# Designing a minibinder against an antibiotic biosynthesis monooxygenase

Target, an antibiotic biosynthesis monooxygenase from Alphaproteobacteria: MANAESRSPVNKALFVRLRAKPGKEADVEAFLRDGLAAVMEEPDTTTWYALRFGHDDFAIFDTFPGDAGRLAHLAGKVGRALVAKTPELLDGLPKIEDAQVLAYKLTDQSGEVRD

Starting minibinder, 79 residues: MGEKIEKIKEKFMKEIKKIVKDEESRKIYKKMLESDDIDLLLVALVVLAEKKLGEKGAEEVRKELEAEALEYLKKKANQ

Co-folded model of the target and the binder:
């Protein structure tokens, strides 16, 4: 199974909070759902969650082995598209916080949520 | 903040009307460039570079800015 001494692929994180403009909530959700395809091509983005907290509150939480992967993701296609669409879709600016992961748990399997 | 990031920030701020034609969008990009959040600043500079130089030119800028941001983060971690 995984070597307990391996460098953690889940080590650094980003937590990005987004507030949709009134009337743009569906567009923000669609944007976040569409982002998965681009993220799947990012080898150093080890986990990625697109989240909705309520009517107009959204977030992205993702993890990386280190800052190099974090920066590459941040300035990658999804990050650039988010910033480029900020004037149209978001109320205010994205709130970006970096973090050190202290602990995590993943099931033995990774998978997509199906129908 | 690194030398390259600050230099490009100053350049794009001066050129912002040429790069971003829409006035409302321009206000938002200015706020991003004035942010203390290095992550937001980095991405905003790359987006503006893409608007100004196209995708290929933006990739060269992205690599330079990422390298400097990484060095900055290493220095902060060693303080």
């Amino acid at each position: 199974m995984a070597n307990a001494e391996s460098r953690s692929p889940v080590n650094k994180a980003l937590f990005v909070r987004l507030r949709a403009k009134p009337g743009k909530e569906a567009d923000v959700e669609a944007f976040l759902r569409d982002g998965l395809a681009a993220v799947m091509e990012e080898p150093d983005t080890t986990t990625w969650y697109a989240l909705r907290f309520g009517h107009d509150d959204f977030a992205i939480f993702d993890t990386f082995p280190g800052d190099a992967g974090r920066l590459a993701h941040l300035a990658g296609k999804v990050g650039r598209a988010l910033v480029a669409k900020t004037p149209e879709l978001l109320d205010g600016l994205p709130k970006i916080e970096d973090a050190q992961v202290l602990a995590y748990k993943l099931t033995d399997q990774s998978g997509e949520v199906r129908d | 903040m690194g030398e390259k990031i600050e230099k490009i920030k100053e350049k794009f701020m001066k050129e912002i009307k040429k790069i971003v034609k829409d006035e409302e969008s321009r206000k938002i990009y200015k706020k991003m460039l004035e942010s203390d959040d290095i992550d937001l600043l980095l991405v905003a500079l790359v987006v503006l570079a893409e608007k100004k130089l196209g995708e290929k030119g933006a990739e060269e800028v992205r690599k330079e800015l990422e390298a400097e941001a990484l060095e900055y983060l290493k220095k902060k971690a060693n303080q």

The site ran along the target's helices from Asp67 to Pro87 and extended to Leu93 and Pro94 in a loop and Leu14 and Ile96 on strands. It was largely nonpolar, with charges at Asp67, Arg70 and Arg80, and binder helices 2, 3 and 4 faced it.

All structures and binding effects here were computed, and none was measured. Each round made substitutions in the best binder so far, called the reference, and they were carried forward only where stated.

## Helix 4 and its neighbours

Round 1 tried V61I in helix 4, where Val61 had no lasting contact with the target. The binder bearing it was predicted to engage the target about as tightly as the reference did. Ile61 also stayed clear of the target, which probably explained the tie.

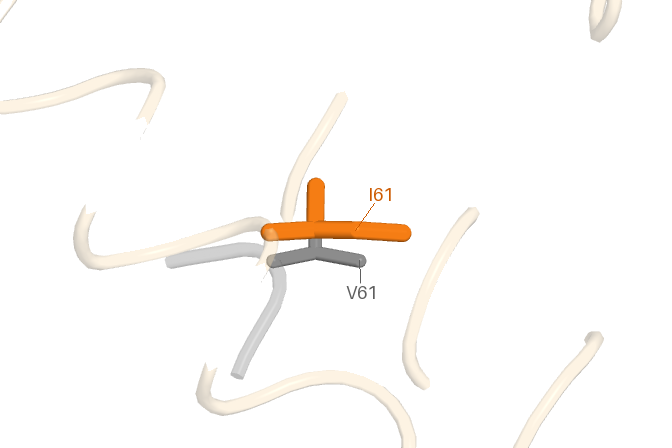
V61I, with the old side chain in gray and the new in orange; target residues, otherwise blue, were too distant to draw. The close-ups each come from a single predicted structure, whose polar contacts are dashed; the description keeps to bonds found in a majority of the models.

Round 2 combined S25A+D37L+L70I. Ser25 in helix 2 lay against target Pro87, loop residue Asp37 grazed target Ile96, and Leu70 in helix 4 covered target Asp67, Ala68 and Leu71. The result was modelled as a looser binder than the reference. The first two positions kept their contacts, but Ile70 reached only Ala68, suggesting that leucine's shape fitted better, although the substitution was not isolated.

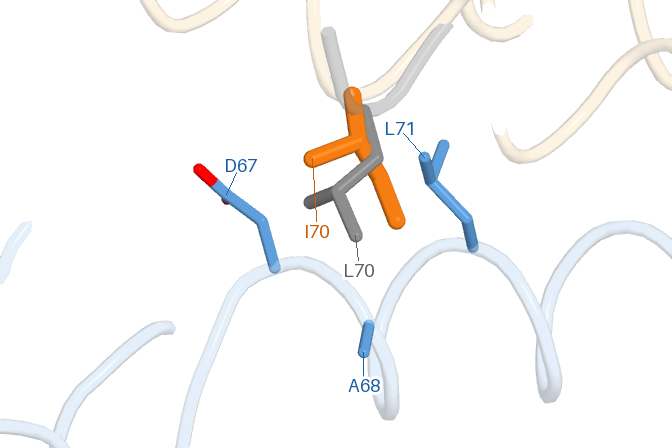
L70I beside target Asp67, Ala68 and Leu71.

Round 3 paired A44D+L73M. Ala44 in helix 3 brushed target Val83, and Leu73 in helix 4 rested on target Asp67 and Leu71. Predicted binding was severely impaired. The variant could not be placed reliably, so its contacts were unknown. A charge near nonpolar Val83 was one plausible cause.

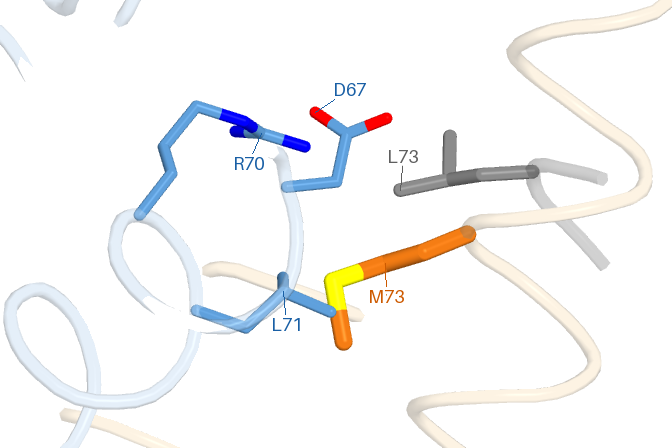
L73M overlaid on the earlier design's pose, with target Asp67, Arg70 and Leu71.

## Helix 2 at target Pro87

Round 4 tried Y29F in helix 2, where Tyr29 skimmed target Val83, Ala84 and Pro87. With this substitution in the binder, predicted affinity rose, and the variant became the reference. Phe29 settled against Pro87, although binder Asp39 lost its salt bridge to target Arg70. Removing the hydroxyl may have let the ring sit better on this nonpolar patch.

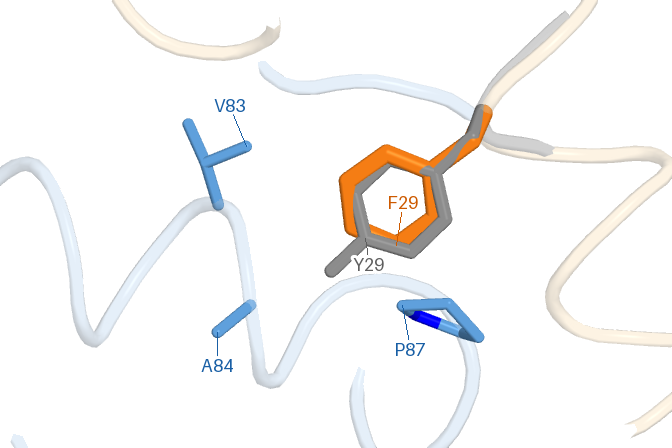
Y29F beside target Val83, Ala84 and Pro87.

Round 5 looked at I28T, next door, where Ile28 leaned on target Pro87. The prediction was essentially no change in binding. Thr28 kept that contact, so a smaller branched side chain apparently sufficed.

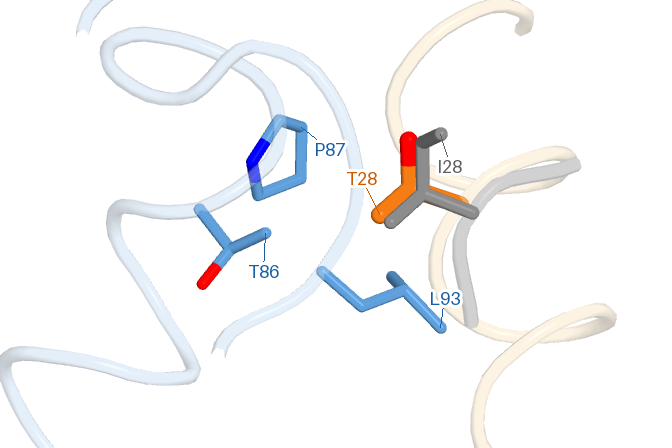
I28T with target Thr86, Pro87 and Leu93.

## Helix 3 at target Leu74 and Val83

Round 6 put L42Q+V43E into helix 3. Leu42 touched target Leu71, and Val43 sat against target Leu74 and Val83. This variant's computed binding was far weaker than the reference's. Gln42 lost its contact and Glu43 stayed against both nonpolar partners, while binder Leu40 gained target Pro94. Burying a carboxylate was probably costly, though losing Leu42 may also have mattered.

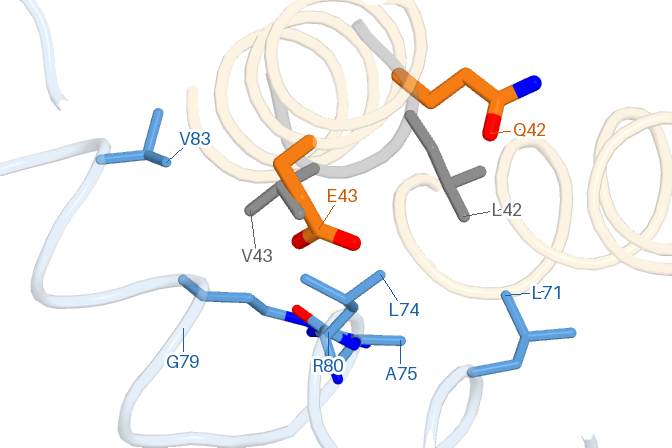
L42Q+V43E with target Leu71, Leu74, Arg80 and Val83.

Round 7 changed the same valine alone, with V43S. The binder bearing it was expected to engage the target about as tightly as the reference did. Ser43 kept target Val83 and hydrogen-bonded to the backbone of target Leu74. Binder Phe29 and Leu42 gained target Val83 and Ala75 respectively, and the bridge to target Arg70 returned. A small polar group seemed acceptable here when it found a partner.

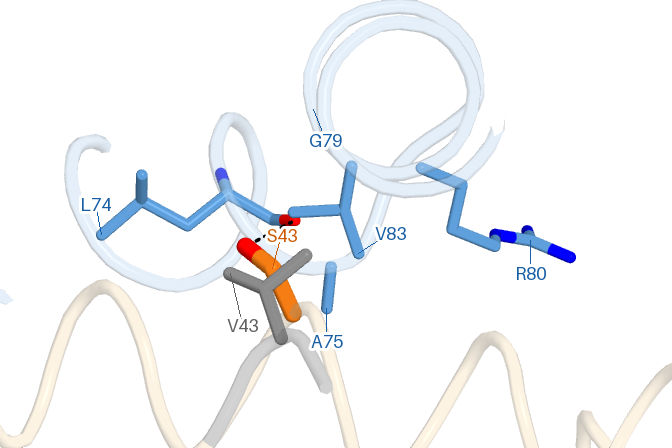
V43S with target Leu74, Ala75 and Val83.

## Around target Arg70, Arg80 and Asp98

Round 8 combined D37F+E59D+L70S. Asp37 grazed target Ile96, Glu59 in helix 4 formed a salt bridge with target Arg80, and Leu70 lay on target Asp67 and Leu71. The resulting design was predicted to be a looser binder than the reference. Phe37 still only grazed and Asp59 kept the bridge, but Ser70 made no stable contact. Binder Ala69 lost target Leu71, while binder Leu40 gained target Pro94. As in round 2, reduced packing at binder position 70 was a likely contributor.

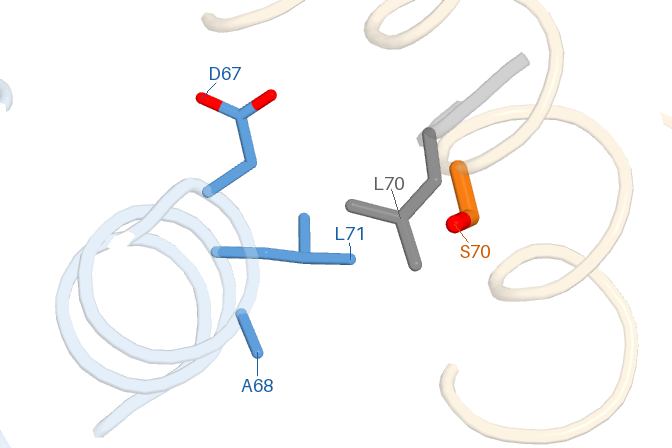
L70S beside target Asp67, Ala68 and Leu71.

Round 9 tried S25T+D39E+E59K. Ser25 touched target Pro87, Asp39 in helix 3 lay on target Leu74 and Ile96 near the like charge of target Asp98, and Glu59 paired with target Arg80. Modelled binding was impaired. Thr25 and Glu39 kept the same neighbours, but Lys59 disengaged. The charge reversal may have been responsible, even though binder Glu50 took over the bridge to Arg80 and binder Leu70 regained target Ala68.

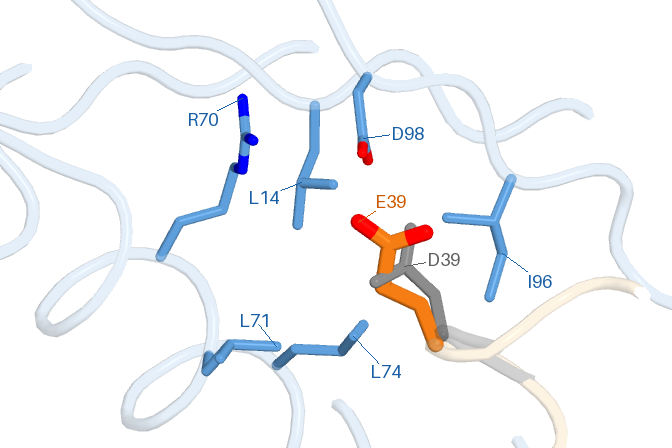
D39E with target Arg70, Leu74, Ile96 and Asp98.

Round 10 tried S25L+D39R+V47M. Ser25 and Asp39 sat as before, and Val47 in helix 3 met target Arg80, Val83 and Ala84. With these in the binder, predicted affinity fell sharply. All three positions kept their packing partners, and Arg39 added a salt bridge to target Asp98 and a hydrogen bond to the backbone of target Ile96. Despite other gains, binder Met32, Leu40 and Val43 lost target Thr86, Leu93 and Val83 respectively. The larger side chains may have disturbed the central packing more than new polar bonds could repay.

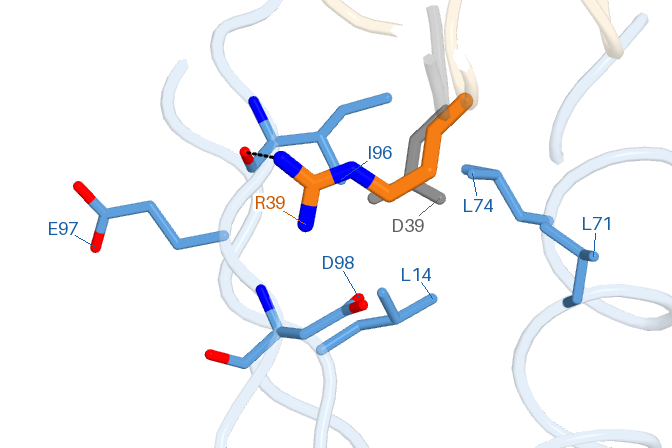
D39R with target Leu74, Ile96 and Asp98.

## The face from target Leu71 to Leu93

Round 11 looked at I8L+I28T+E66I. Ile8 in helix 1 had no regular target partner, Ile28 touched target Pro87, and Glu66 in helix 4 lay on target Leu71. The prediction was enhanced binding, and all three were carried forward. Leu8 stayed out of contact, Thr28 added target Thr86, and Ile66 kept Leu71, which binder Ala69 lost. Binder Asp39 bridged to target Arg70 again, binder Val43 reached target Arg80, and binder Arg62 hydrogen-bonded to the backbone of target Ala72. Since I28T alone had been neutral, replacing a charge against leucine with a hydrocarbon was a plausible but unproven cause.

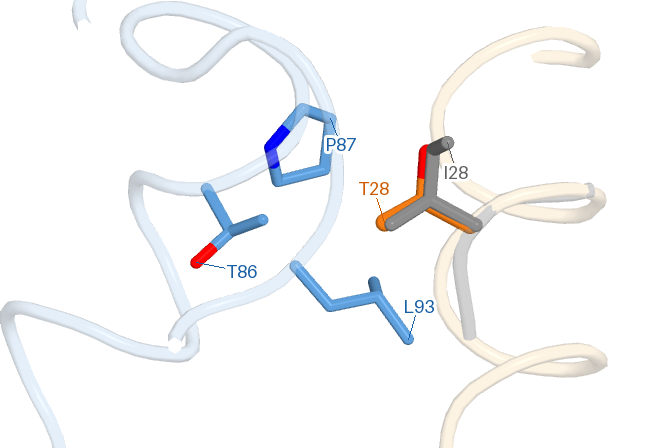
I28T beside target Thr86, Pro87 and Leu93.

Round 12 put V46I+K51F into helix 3. Val46 rested on target Arg80, and Lys51 had no persistent target contact. This variant's computed binding was stronger than the reference's, and it became the new reference. Ile46 stayed on Arg80, and Phe51 reached target Ala84. Among other shifts, binder Ile66 gained target Ala75, and binder Arg62 traded its hydrogen bond for packing on Arg80. Added nonpolar coverage probably helped, though neither substitution was tested alone.

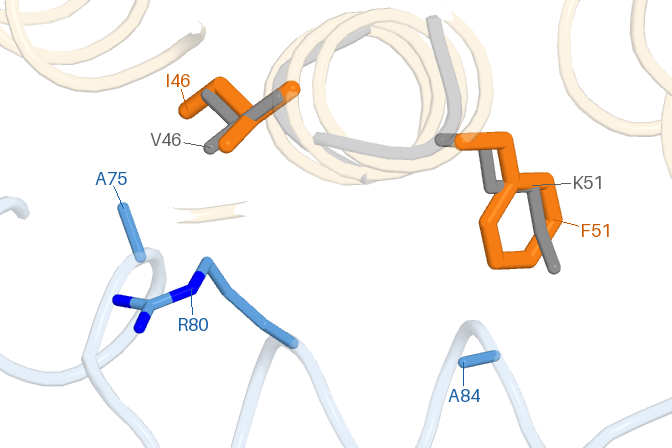
V46I+K51F with target Ala75, Arg80 and Ala84.

Round 13 paired M32F+L42W. Met32 in helix 2 nestled among target Val83, Thr86 and Leu93, and Leu42 now only brushed target Leu71. The binder bearing them was predicted to engage the target less tightly than the reference did. Phe32 added target Pro94, and Trp42 covered target Leu71, Leu74 and Ala75. These richer contacts did not explain the loss; the rings may have been too bulky.

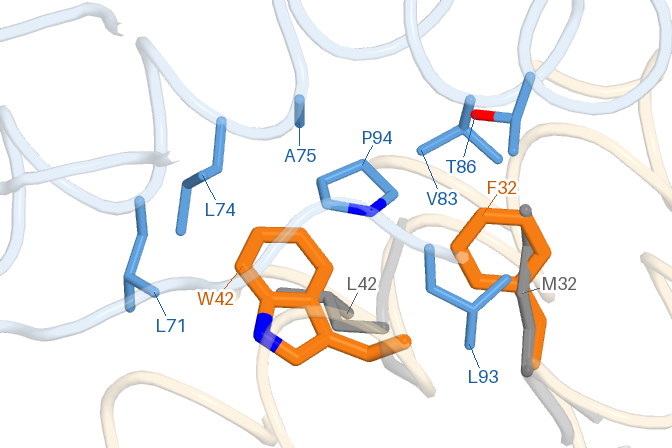
M32F+L42W with target Leu71, Leu74, Val83, Leu93 and Pro94.

Round 14 tried M32V+A44M, changing the same methionine and the alanine that skimmed target Val83. The result was modelled as a looser binder than the reference. Val32 retained only target Leu93, while Met44 pressed on Val83. Binder Phe29 shifted from Val83 to target Ala84, which binder Phe51 lost. Valine was perhaps too short, and Met44 may have displaced its neighbours.

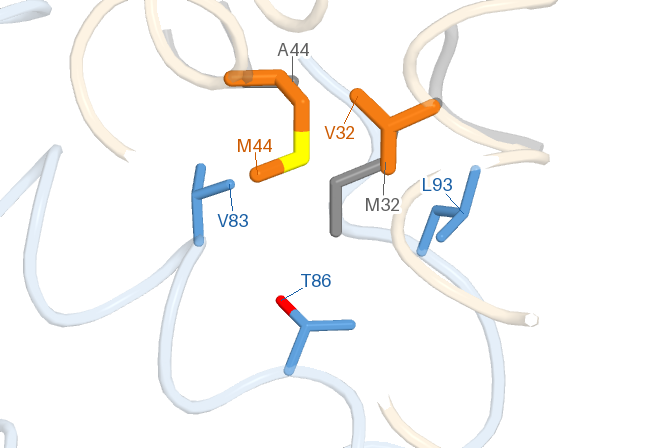
M32V+A44M with target Val83, Thr86 and Leu93.

Round 15 combined I19K+T28L+I66L. Ile19 in helix 1 had no lasting target contact, Thr28 met target Thr86 and Pro87, and Ile66 lay on target Ala75. Predicted binding was impaired. Lys19 stayed out of contact, Leu28 exchanged Thr86 for target Gly92 and Leu93, and Leu66 added target Leu71. Binder Leu40 lost Leu93, hinting that Leu28 competed for it, although Lys19 could also have unsettled the binder's fold.

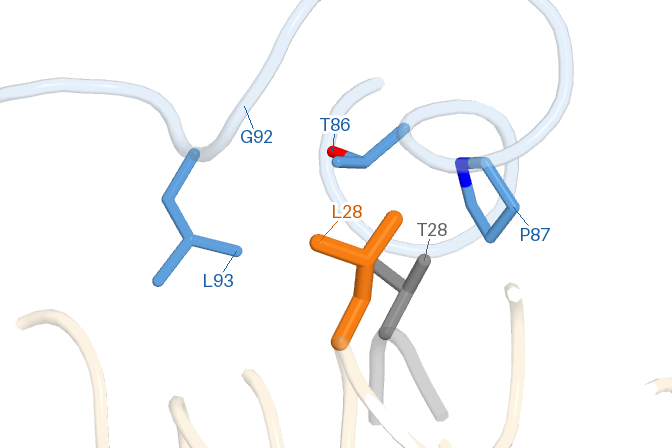
T28L with target Thr86, Pro87, Gly92 and Leu93.

Round 16 tried E55D in helix 4, where Glu55 by then formed a salt bridge with target Arg80. With this substitution in the binder, predicted affinity held, and the reference stayed. Asp55 kept the bridge, so the acid's length seemed to matter little.

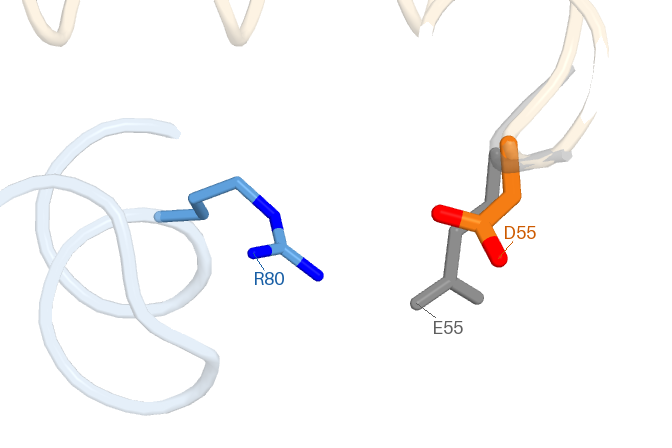
E55D beside target Arg80.

## The whole interface

The best design came from round 12. It carried I8L+I28T+Y29F+V46I+K51F+E66I, had a confidently modelled interface, and was predicted to bind far better than the start.

Final sequence: MGEKIEKLKEKFMKEIKKIVKDEESRKTFKKMLESDDIDLLLVALIVLAEFKLGEKGAEEVRKELIAEALEYLKKKANQ

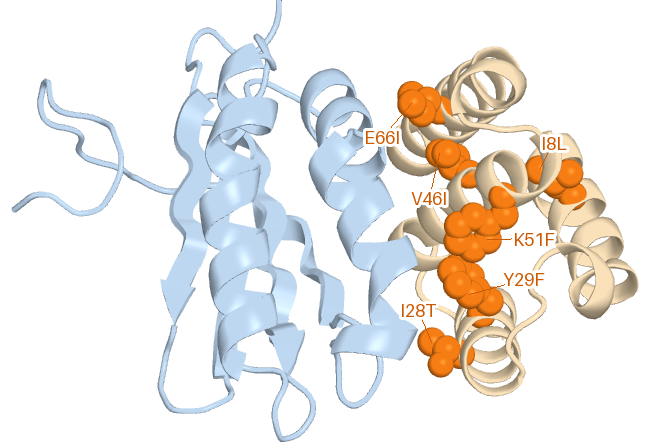
The final complex, with the target pale blue, the binder pale orange and side chains that differ from the start as orange spheres.

The predictions favored a centre of moderately sized nonpolar side chains, with binder Met32, Leu40, Val43 and Val47 covering target Leu74, Val83, Leu93 and Ile96; serine was tolerated at 43. Around it, they favored binder Phe29 at target Pro87, the binder pair Ile46 and Phe51 at target Arg80 and Ala84, and aliphatic binder Ile66, Leu70 and Leu73 along target Asp67 to Ala75. Acids met the target's arginines: binder Asp39 at Arg70, and binder Glu50 and either acid at 55 at Arg80.

The predictions disfavored variants with acids at binder position 43 or 44, positive charge at 39 or 59, large rings at 32 and 42, or reduced packing at 32 or 70, although each came with other substitutions. Extra contacts did not improve predicted binding when they came at the expense of the central packing.